Designing a minibinder for a bacterial NUDIX protein

The target is a bacterial NUDIX domain-containing protein. Its binding site is made mostly of strands and loops, with aromatic and aliphatic patches set among charged side chains.

Target sequence: MTNYVEIHADGWRFQPRVAAVCVWQDHVLLQGALDGPFWVLPGGRLLPLELTADALMRTMRWEIGQEVSVQRLLWVMEYVTPIGGQSVHELGFYYAVVLPENSPLLDLTHDHAGVERGHDLLLRWAPVDALPDLPLFPEFLRNAVPQMPDSPQHIVRVDIDARPEADPPATQ

Starting binder, 63 residues: MKKRKSFLRFVEFSIDDGAYVNDIVKYLEEKVKKDNPDELAELLEFVKEMIEKRNREIEEERR

Backbone model:
Amino acid sequence: MTNYVEIHADGWRFQPRVAAVCVWQDHVLLQGALDGPFWVLPGGRLLPLELTADALMRTMRWEIGQEVSVQRLLWVMEYVTPIGGQSVHELGFYYAVVLPENSPLLDLTHDHAGVERGHDLLLRWAPVDALPDLPLFPEFLRNAVPQMPDSPQHIVRVDIDARPEADPPATQ
Amino acid sequence: MKKRKSFLRFVEFSIDDGAYVNDIVKYLEEKVKKDNPDELAELLEFVKEMIEKRNREIEEERR
Repeated sequence: MTNYVEIHADGWRFQPRVAAVCVWQDHVLLQGALDGPFWVLPGGRLLPLELTADALMRTMRWEIGQEVSVQRLLWVMEYVTPIGGQSVHELGFYYAVVLPENSPLLDLTHDHAGVERGHDLLLRWAPVDALPDLPLFPEFLRNAVPQMPDSPQHIVRVDIDARPEADPPATQ
Repeated sequence: MKKRKSFLRFVEFSIDDGAYVNDIVKYLEEKVKKDNPDELAELLEFVKEMIEKRNREIEEERR
């Protein structure tokens, strides 16, 4: 059992994670199912005492078989949402990465297969300008990846169902 | 669904990968409502079962 960093208690958990924004020739590398209606960025969870950039490099080795170069932090996404019967608070670190120059993944003409932990998953180069029309999750990526910031930004999404109302709002 | 095996593998992966799995559930719910395909409804229920299984495992680890 992999021992990822998380805190959990009755009805809730907190988890940090990382994800890779790999842009090449105006395309971004997405991960999904062969016929899947939806896409995500390649990414993963942290091991104990692991820096986020190191977690991302390890994750890329485990899922896509590549020694990526982590360039810079783009976003920290704070996401509070229910997953089934549990409330999840996630802190996601999104990095720009570069594949090795000799990577076999540097080919836009076909999809690629994941390896090891990414086995049976598809890797696809999607045009960056097409992202707003794709079922890419989390949703902020659809407009954010086409306009990558010069300095890191904090993105916040809170789904109302994830935080039960403890007290009604004060009436004035 | 000709690619159902790949879809289920992706869902299994996503449950441990990130909170975005809830967006996947919501997307499927919207597709079932709009298109009303029995095949998608069946997949949606299976995805929900996989999520509840994982939540039970996490609860057991907490103890």

Every structure and binding outcome here comes from computation, and none has been measured. Each round edits the parent, meaning the best design so far. Edited residues belong to the binder, and the partners they contact belong to the target.

1. F10 in helix 1 nestles against target G32, A33, F38, V40 and L121. Y27 in helix 2 touches F38, P135 and F137, and N55 in helix 3 hydrogen-bonds to R13 and I83. Do F10->M, Y27->I and N55->T improve binding? Prediction: No, a regression, so the parent stays. Methionine keeps the same neighbours, but I27 reaches only P37 and F137, and T55 trades its hydrogen bonds for contact with G84. Either loss could contribute.

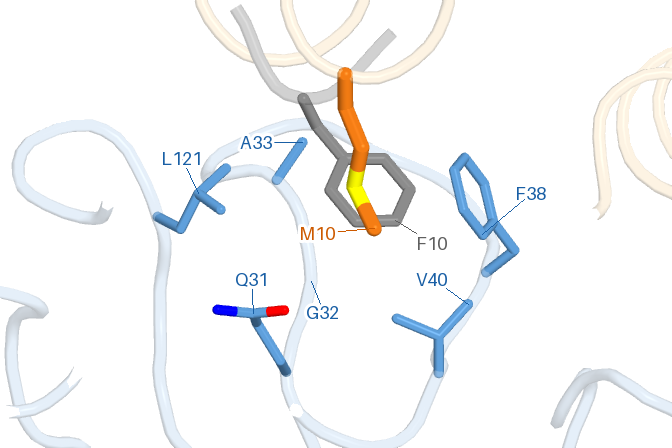
F10->M beside target F38, V40 and L121, with the old side chain gray, the new one orange and target residues blue. These views use one predicted model apiece and draw its polar contacts as dashes; the text goes by what most predictions agree on, which may be fewer bonds.

2. Loop residue K3 touches target D35, while F13 in helix 1 lies against Q31, E63 and L121. What should we expect from K3->N and F13->K? Prediction: Likely improved binding, and both edits carry forward. N3 contacts L34 as well as D35. K13 forms a salt bridge with E63 and a hydrogen bond to the G43 backbone, suggesting that this polar spot suits an amine better than a phenyl ring.

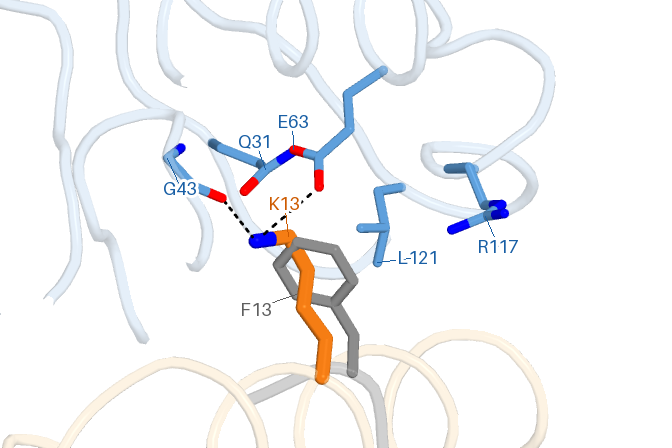
F13->K with target Q31, G43 and E63.

3. S6 in helix 1 hydrogen-bonds to the target backbone at L34 and D120, and V21 in helix 2 touches I83. Would S6->A and V21->I give the target a stronger partner? Prediction: No, an equivalent one, and the parent stays. A6 only grazes the target, while I21 still meets I83. The serine's bonds may be dispensable, or gains elsewhere may offset them.

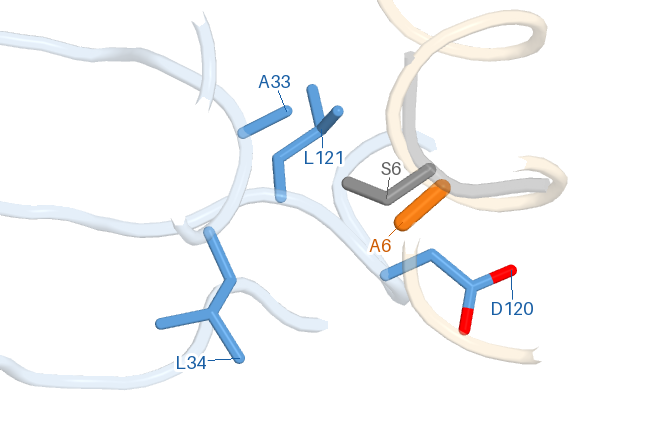
S6->A with target A33, L34 and D120.

4. In helix 3, I58 rests on target H8 and R13, while R62 touches H8 and A9 and pairs with D10. Could I58->Y and R62->Q cost the binder some grip? Prediction: No, the grip stays about as before, and neither edit is kept. Y58 retains R13, and Q62 hydrogen-bonds to H8 and A9, perhaps compensating for the lost salt bridge.

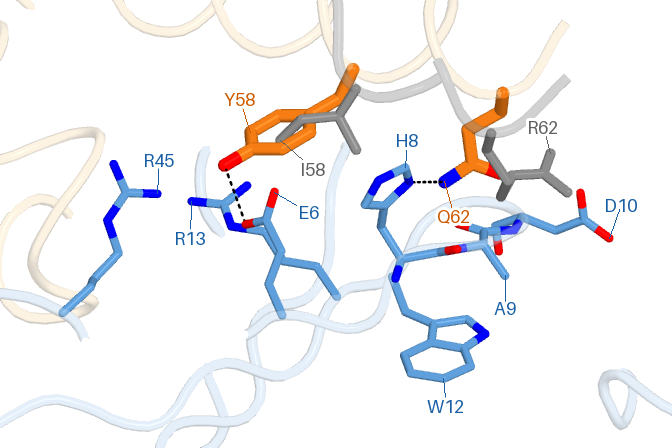
I58->Y and R62->Q with target H8, A9, D10 and R13.

5. Loop residue G18 skims target Q15, R17, I83 and E90. K26 in helix 2 pairs with D159, and I51 in helix 3 touches I83. Is binding lost with G18->Y, K26->R and I51->A? Prediction: Yes, binding declines sharply. Y18 reaches R17, V40 and the L41 backbone, R26 keeps the salt bridge, and A51 nearly loses I83. Replacing a flexible glycine may strain the loop, and shortening position 51 may add to the cost.

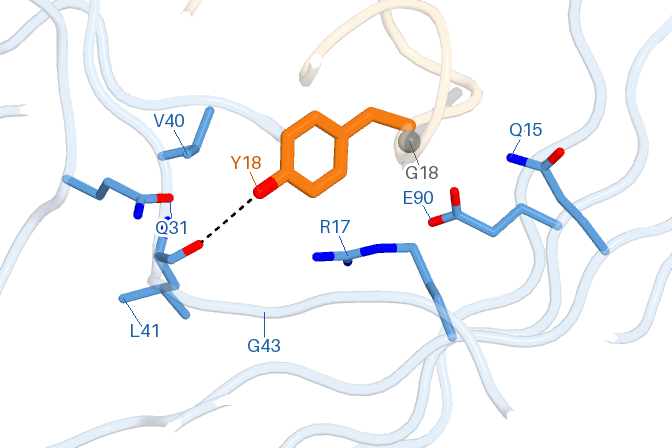
G18->Y with target R17, V40 and L41.

6. D17 in helix 1 pairs with target R45 but sits near the acidic E63. I24 in helix 2 touches F38 and F137. Might D17->N with I24->W bind more poorly? Prediction: No; it should bind better, and it becomes the parent. N17 hydrogen-bonds to R45 and keeps its backbone bond to target R17, while W24 meets the same two rings. Less charge repulsion, a broader aromatic surface or both could explain the gain.

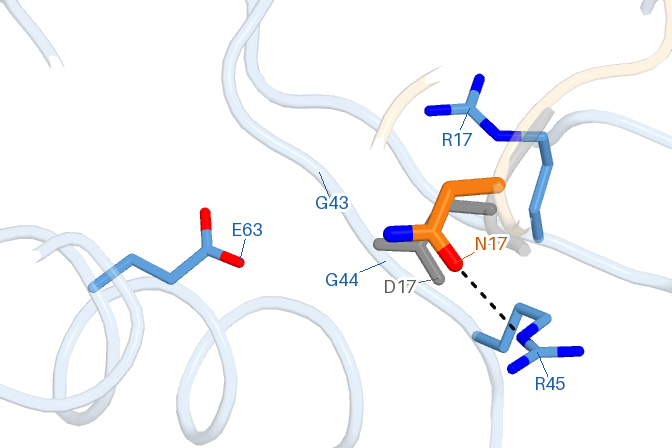
D17->N with target R17, R45 and E63.

7. F10 sits in the target pocket around F38, V40 and L121, and E59 in helix 3 hydrogen-bonds to Q86. Does F10->V with E59->R represent an improvement? Prediction: No, a regression. V10 retains only G32 and L121, and R59 scarcely reaches Q86. Valine is probably too small for the pocket, though the lost hydrogen bond may also count.

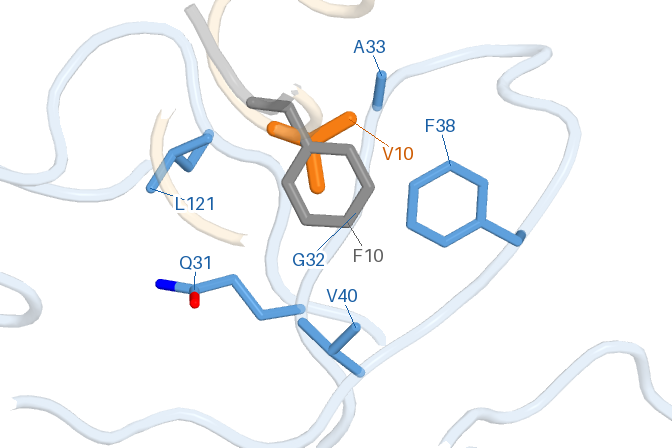
F10->V with target G32, F38, V40 and L121.

8. K13 bonds to target Q31, G43 and E63, while R54 in helix 3 pairs with E6. How should K13->E and R54->K compare with the parent? Prediction: Binding is likely impaired. E13 finds no lasting contact, plausibly because E63 repels it. K54 loses its salt bridge and lies near the positive target R13.

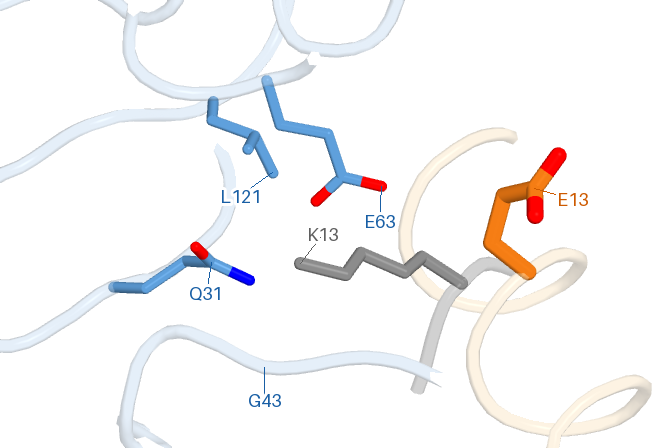
K13->E with target Q31, G43 and E63.

9. R9 in helix 1 hydrogen-bonds to the target backbone at R117 and H119 and pairs with D120. K13 pairs with E63, and R54 with E6. Would R9->K, K13->R and R54->N make a stronger partner? Prediction: No, a much weaker one. K9 merely touches D120, the new arginine turns toward R117 and L121, and N54 hardly meets the target. Those salt bridges all vanish, suggesting that a charge needs the right geometry as well as the right sign.

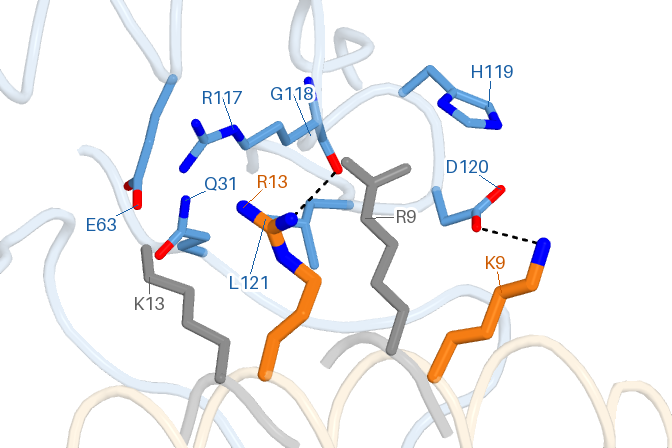
K13->R and R9->K with target E63, R117, H119 and D120.

10. V11 in helix 1 brushes target F38, while D23 in helix 2 touches F137 and pairs with R157. Could V11->L and D23->S weaken the grip? Prediction: Yes, the grip loosens greatly. L11 has no stable contact, and S23 hydrogen-bonds to Y79, E139 and R157. These neutral bonds may be a poor substitute for the salt bridge.

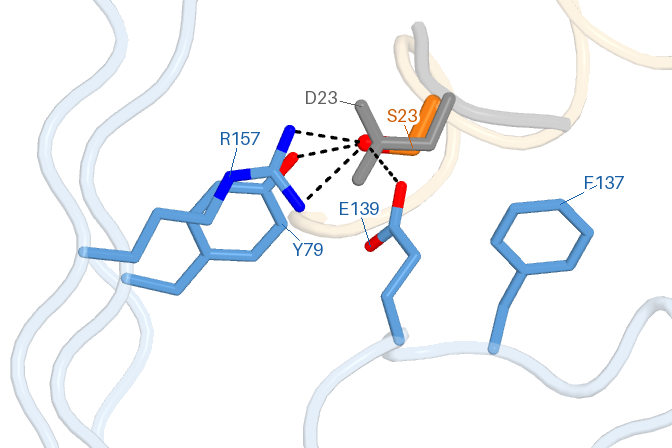
D23->S with target Y79, F137, E139 and R157.

11. Loop residue Y20 touches target P138, I58 rests on H8 and R13, and R62 pairs with D10. Is binding lost with Y20->F, I58->H and R62->L? Prediction: No, it's gained, and all three edits carry forward. F20 contacts V40, F137 and P138, H58 hydrogen-bonds to H8, and L62 has no lasting partner. Shedding the hydroxyl may let the ring settle into a nonpolar patch, though the histidine could share the credit.

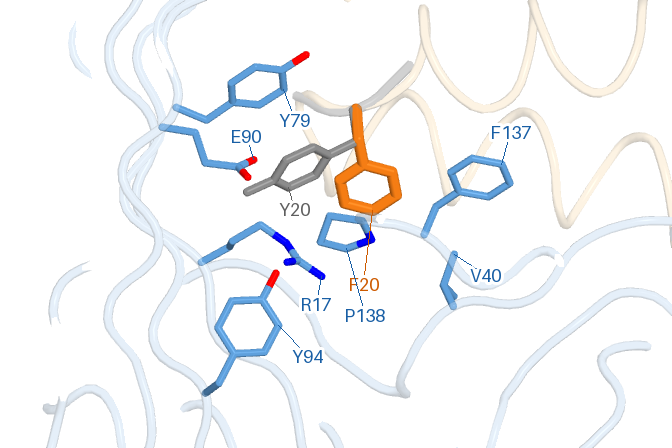
Y20->F with target V40, F137 and P138.

12. D16 in helix 1 grazes target R45, G18 skims Q15, R17 and E90, and Y27 covers P37, F38, P135 and F137. Might D16->Y, G18->A and Y27->W make binding poorer? Prediction: Yes, far poorer binding is expected. Y16 makes a backbone hydrogen bond to R45, A18 presses on R17, and W27 loses P135. These modest contact changes do not explain so large a drop.

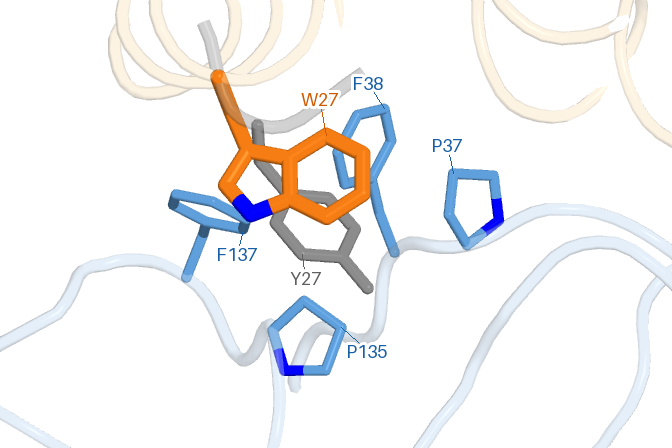
Y27->W with target P37, F38, P135 and F137.

13. S6 bonds to target L34 and D120, F20 lies against V40, F137 and P138, and L62 has no regular partner. Do S6->L, F20->W and L62->S improve binding? Prediction: No, a large regression. L6 loses the hydrogen bonds, W20 adds R17, and S62 brushes H8. Since alanine at position 6 is tolerated in round 3, added bulk at 6 or 20 seems a likelier cause than the missing bonds alone.

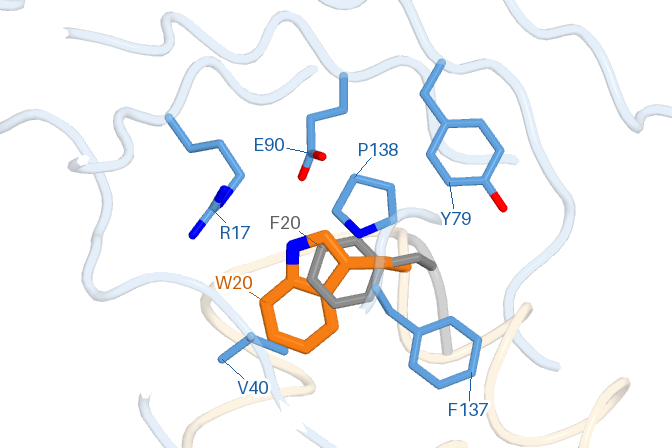
F20->W with target R17, V40, F137 and P138.

14. G18 only skims the target, while Y27 covers the patch from P37 and F38 to P135 and F137. What should we expect from G18->A and Y27->W by themselves? Prediction: Binding is likely to be severely impaired, so the drop in round 12 does not require D16->Y. A18 contacts V88 and E90, and W27 keeps the tyrosine's partners. Loop strain or an oversized ring might be responsible, but the contacts cannot say which.

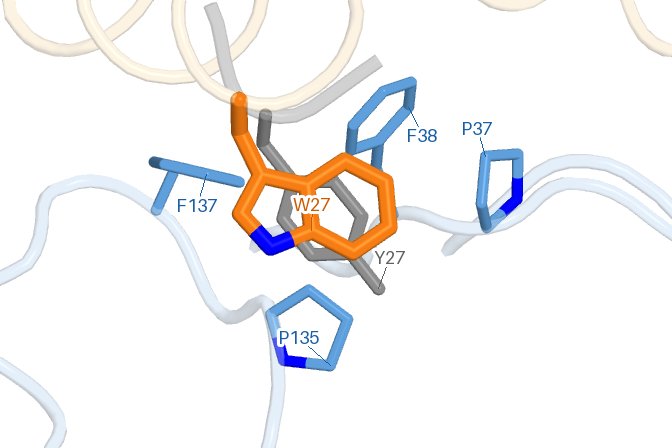
Y27->W among target P37, F38, P135 and F137.

15. S6 bonds to target L34 and D120, D23 pairs with R157, and W24 lies on F38 and F137. Would S6->K, D23->R and W24->M give the target a stronger partner? Prediction: No, a far weaker one. K6 simply touches D120, and M24 keeps both aromatic neighbours. R23 pairs with E139 but puts positive charge beside R157. As in round 10, losing the acid at 23 may matter, though neither round isolates it.

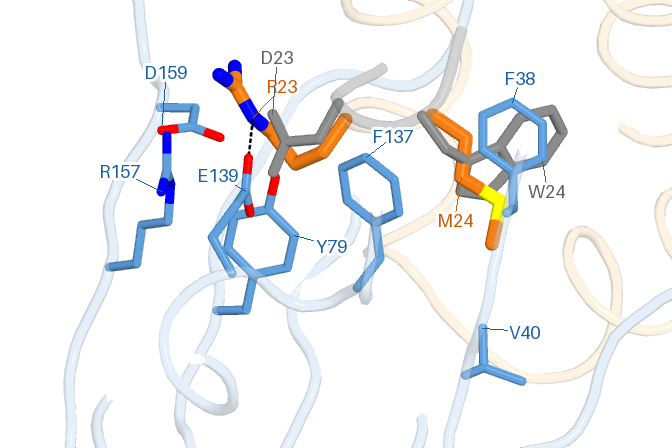
D23->R and W24->M with target F38, F137, E139 and R157.

16. D16 grazes target R45, and N22 in helix 2 hydrogen-bonds to the P82 backbone. Could D16->Y and N22->A cost some grip? Prediction: Yes, the grip loosens. Y16 touches R45 and makes a backbone bond to Q15, but A22 loses the bond to P82. Binder A19 also lets go of target Y79 and E90, suggesting that the loop shifts.

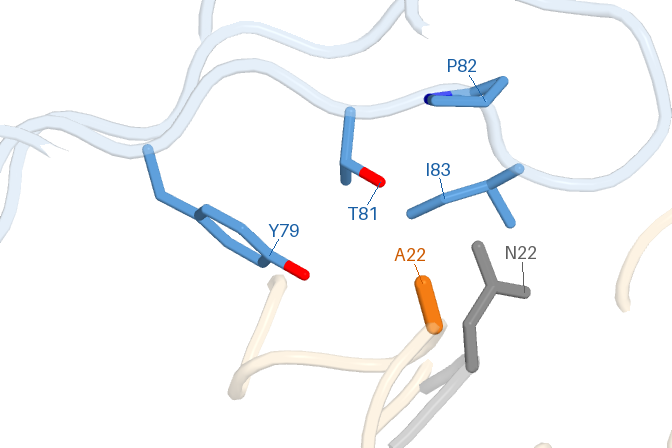
N22->A with target Y79, T81, P82 and I83.

17. In helix 1, S14 touches target F38 and D16 lightly meets R45. Is binding lost with S14->P and D16->S? Prediction: Yes, binding declines steeply. P14 contacts Y4, R45 and R17 instead, and S16 just brushes R17. Proline lacks the backbone hydrogen that a helix relies on, so it probably distorts this segment and changes how the binder sits.

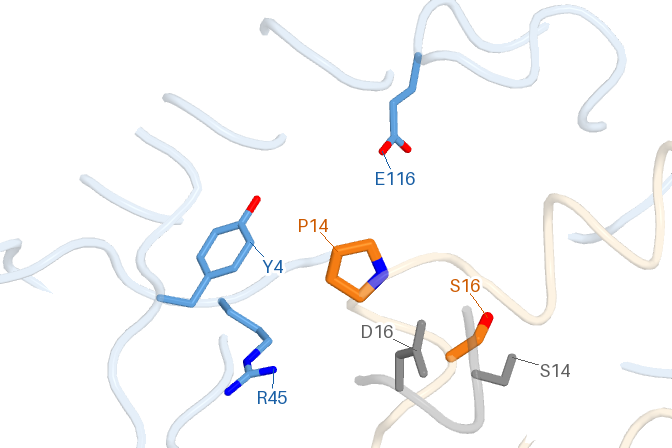
S14->P and D16->S with target Y4, R45 and E116, the old binder laid onto the new pose.

The best design is the one from round 11, which is predicted to bind far better than the start and has a confidently modelled interface. It carries K3->N, F13->K, D17->N, Y20->F, I24->W, I58->H and R62->L.

Final sequence: MKNRKSFLRFVEKSIDNGAFVNDWVKYLEEKVKKDNPDELAELLEFVKEMIEKRNREHEEELR

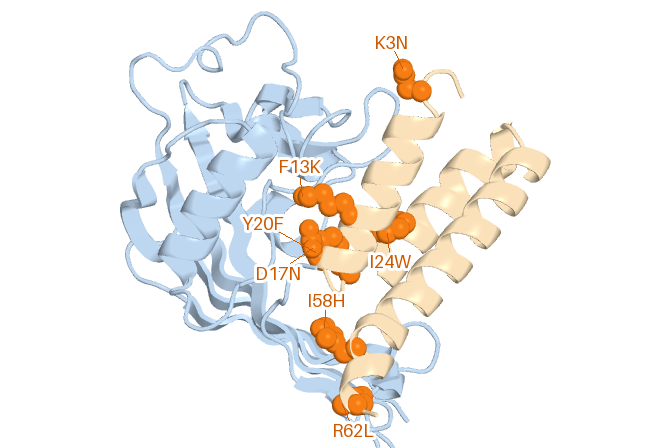
The whole final complex, with the target pale blue, the binder pale orange and side chains that differ from the start as orange spheres.

What, then, does this target want? Because the edits come in groups, each position's role is an inference. The predictions favor an aromatic core on the binder: F10 in the pocket around target V40 and L121, F20 against F137 and P138, and W24 and Y27 over F38 and F137. Around that core they favor well-placed polar groups: lysine at 13 for target E63, neutral asparagine at 17 for R45, aspartate at 23 for R157, and arginines at 9 and 54 for D120 and E6. Asparagines at 22 and 55 hold the target backbone around P82 and I83.

Binder positions 21, 58 and 62 appear more forgiving. The predictions disfavor designs that shrink F10, break the salt bridges at 13 or 23, replace G18 or Y27, put a large side chain at 6, or bring proline into helix 1 at position 14.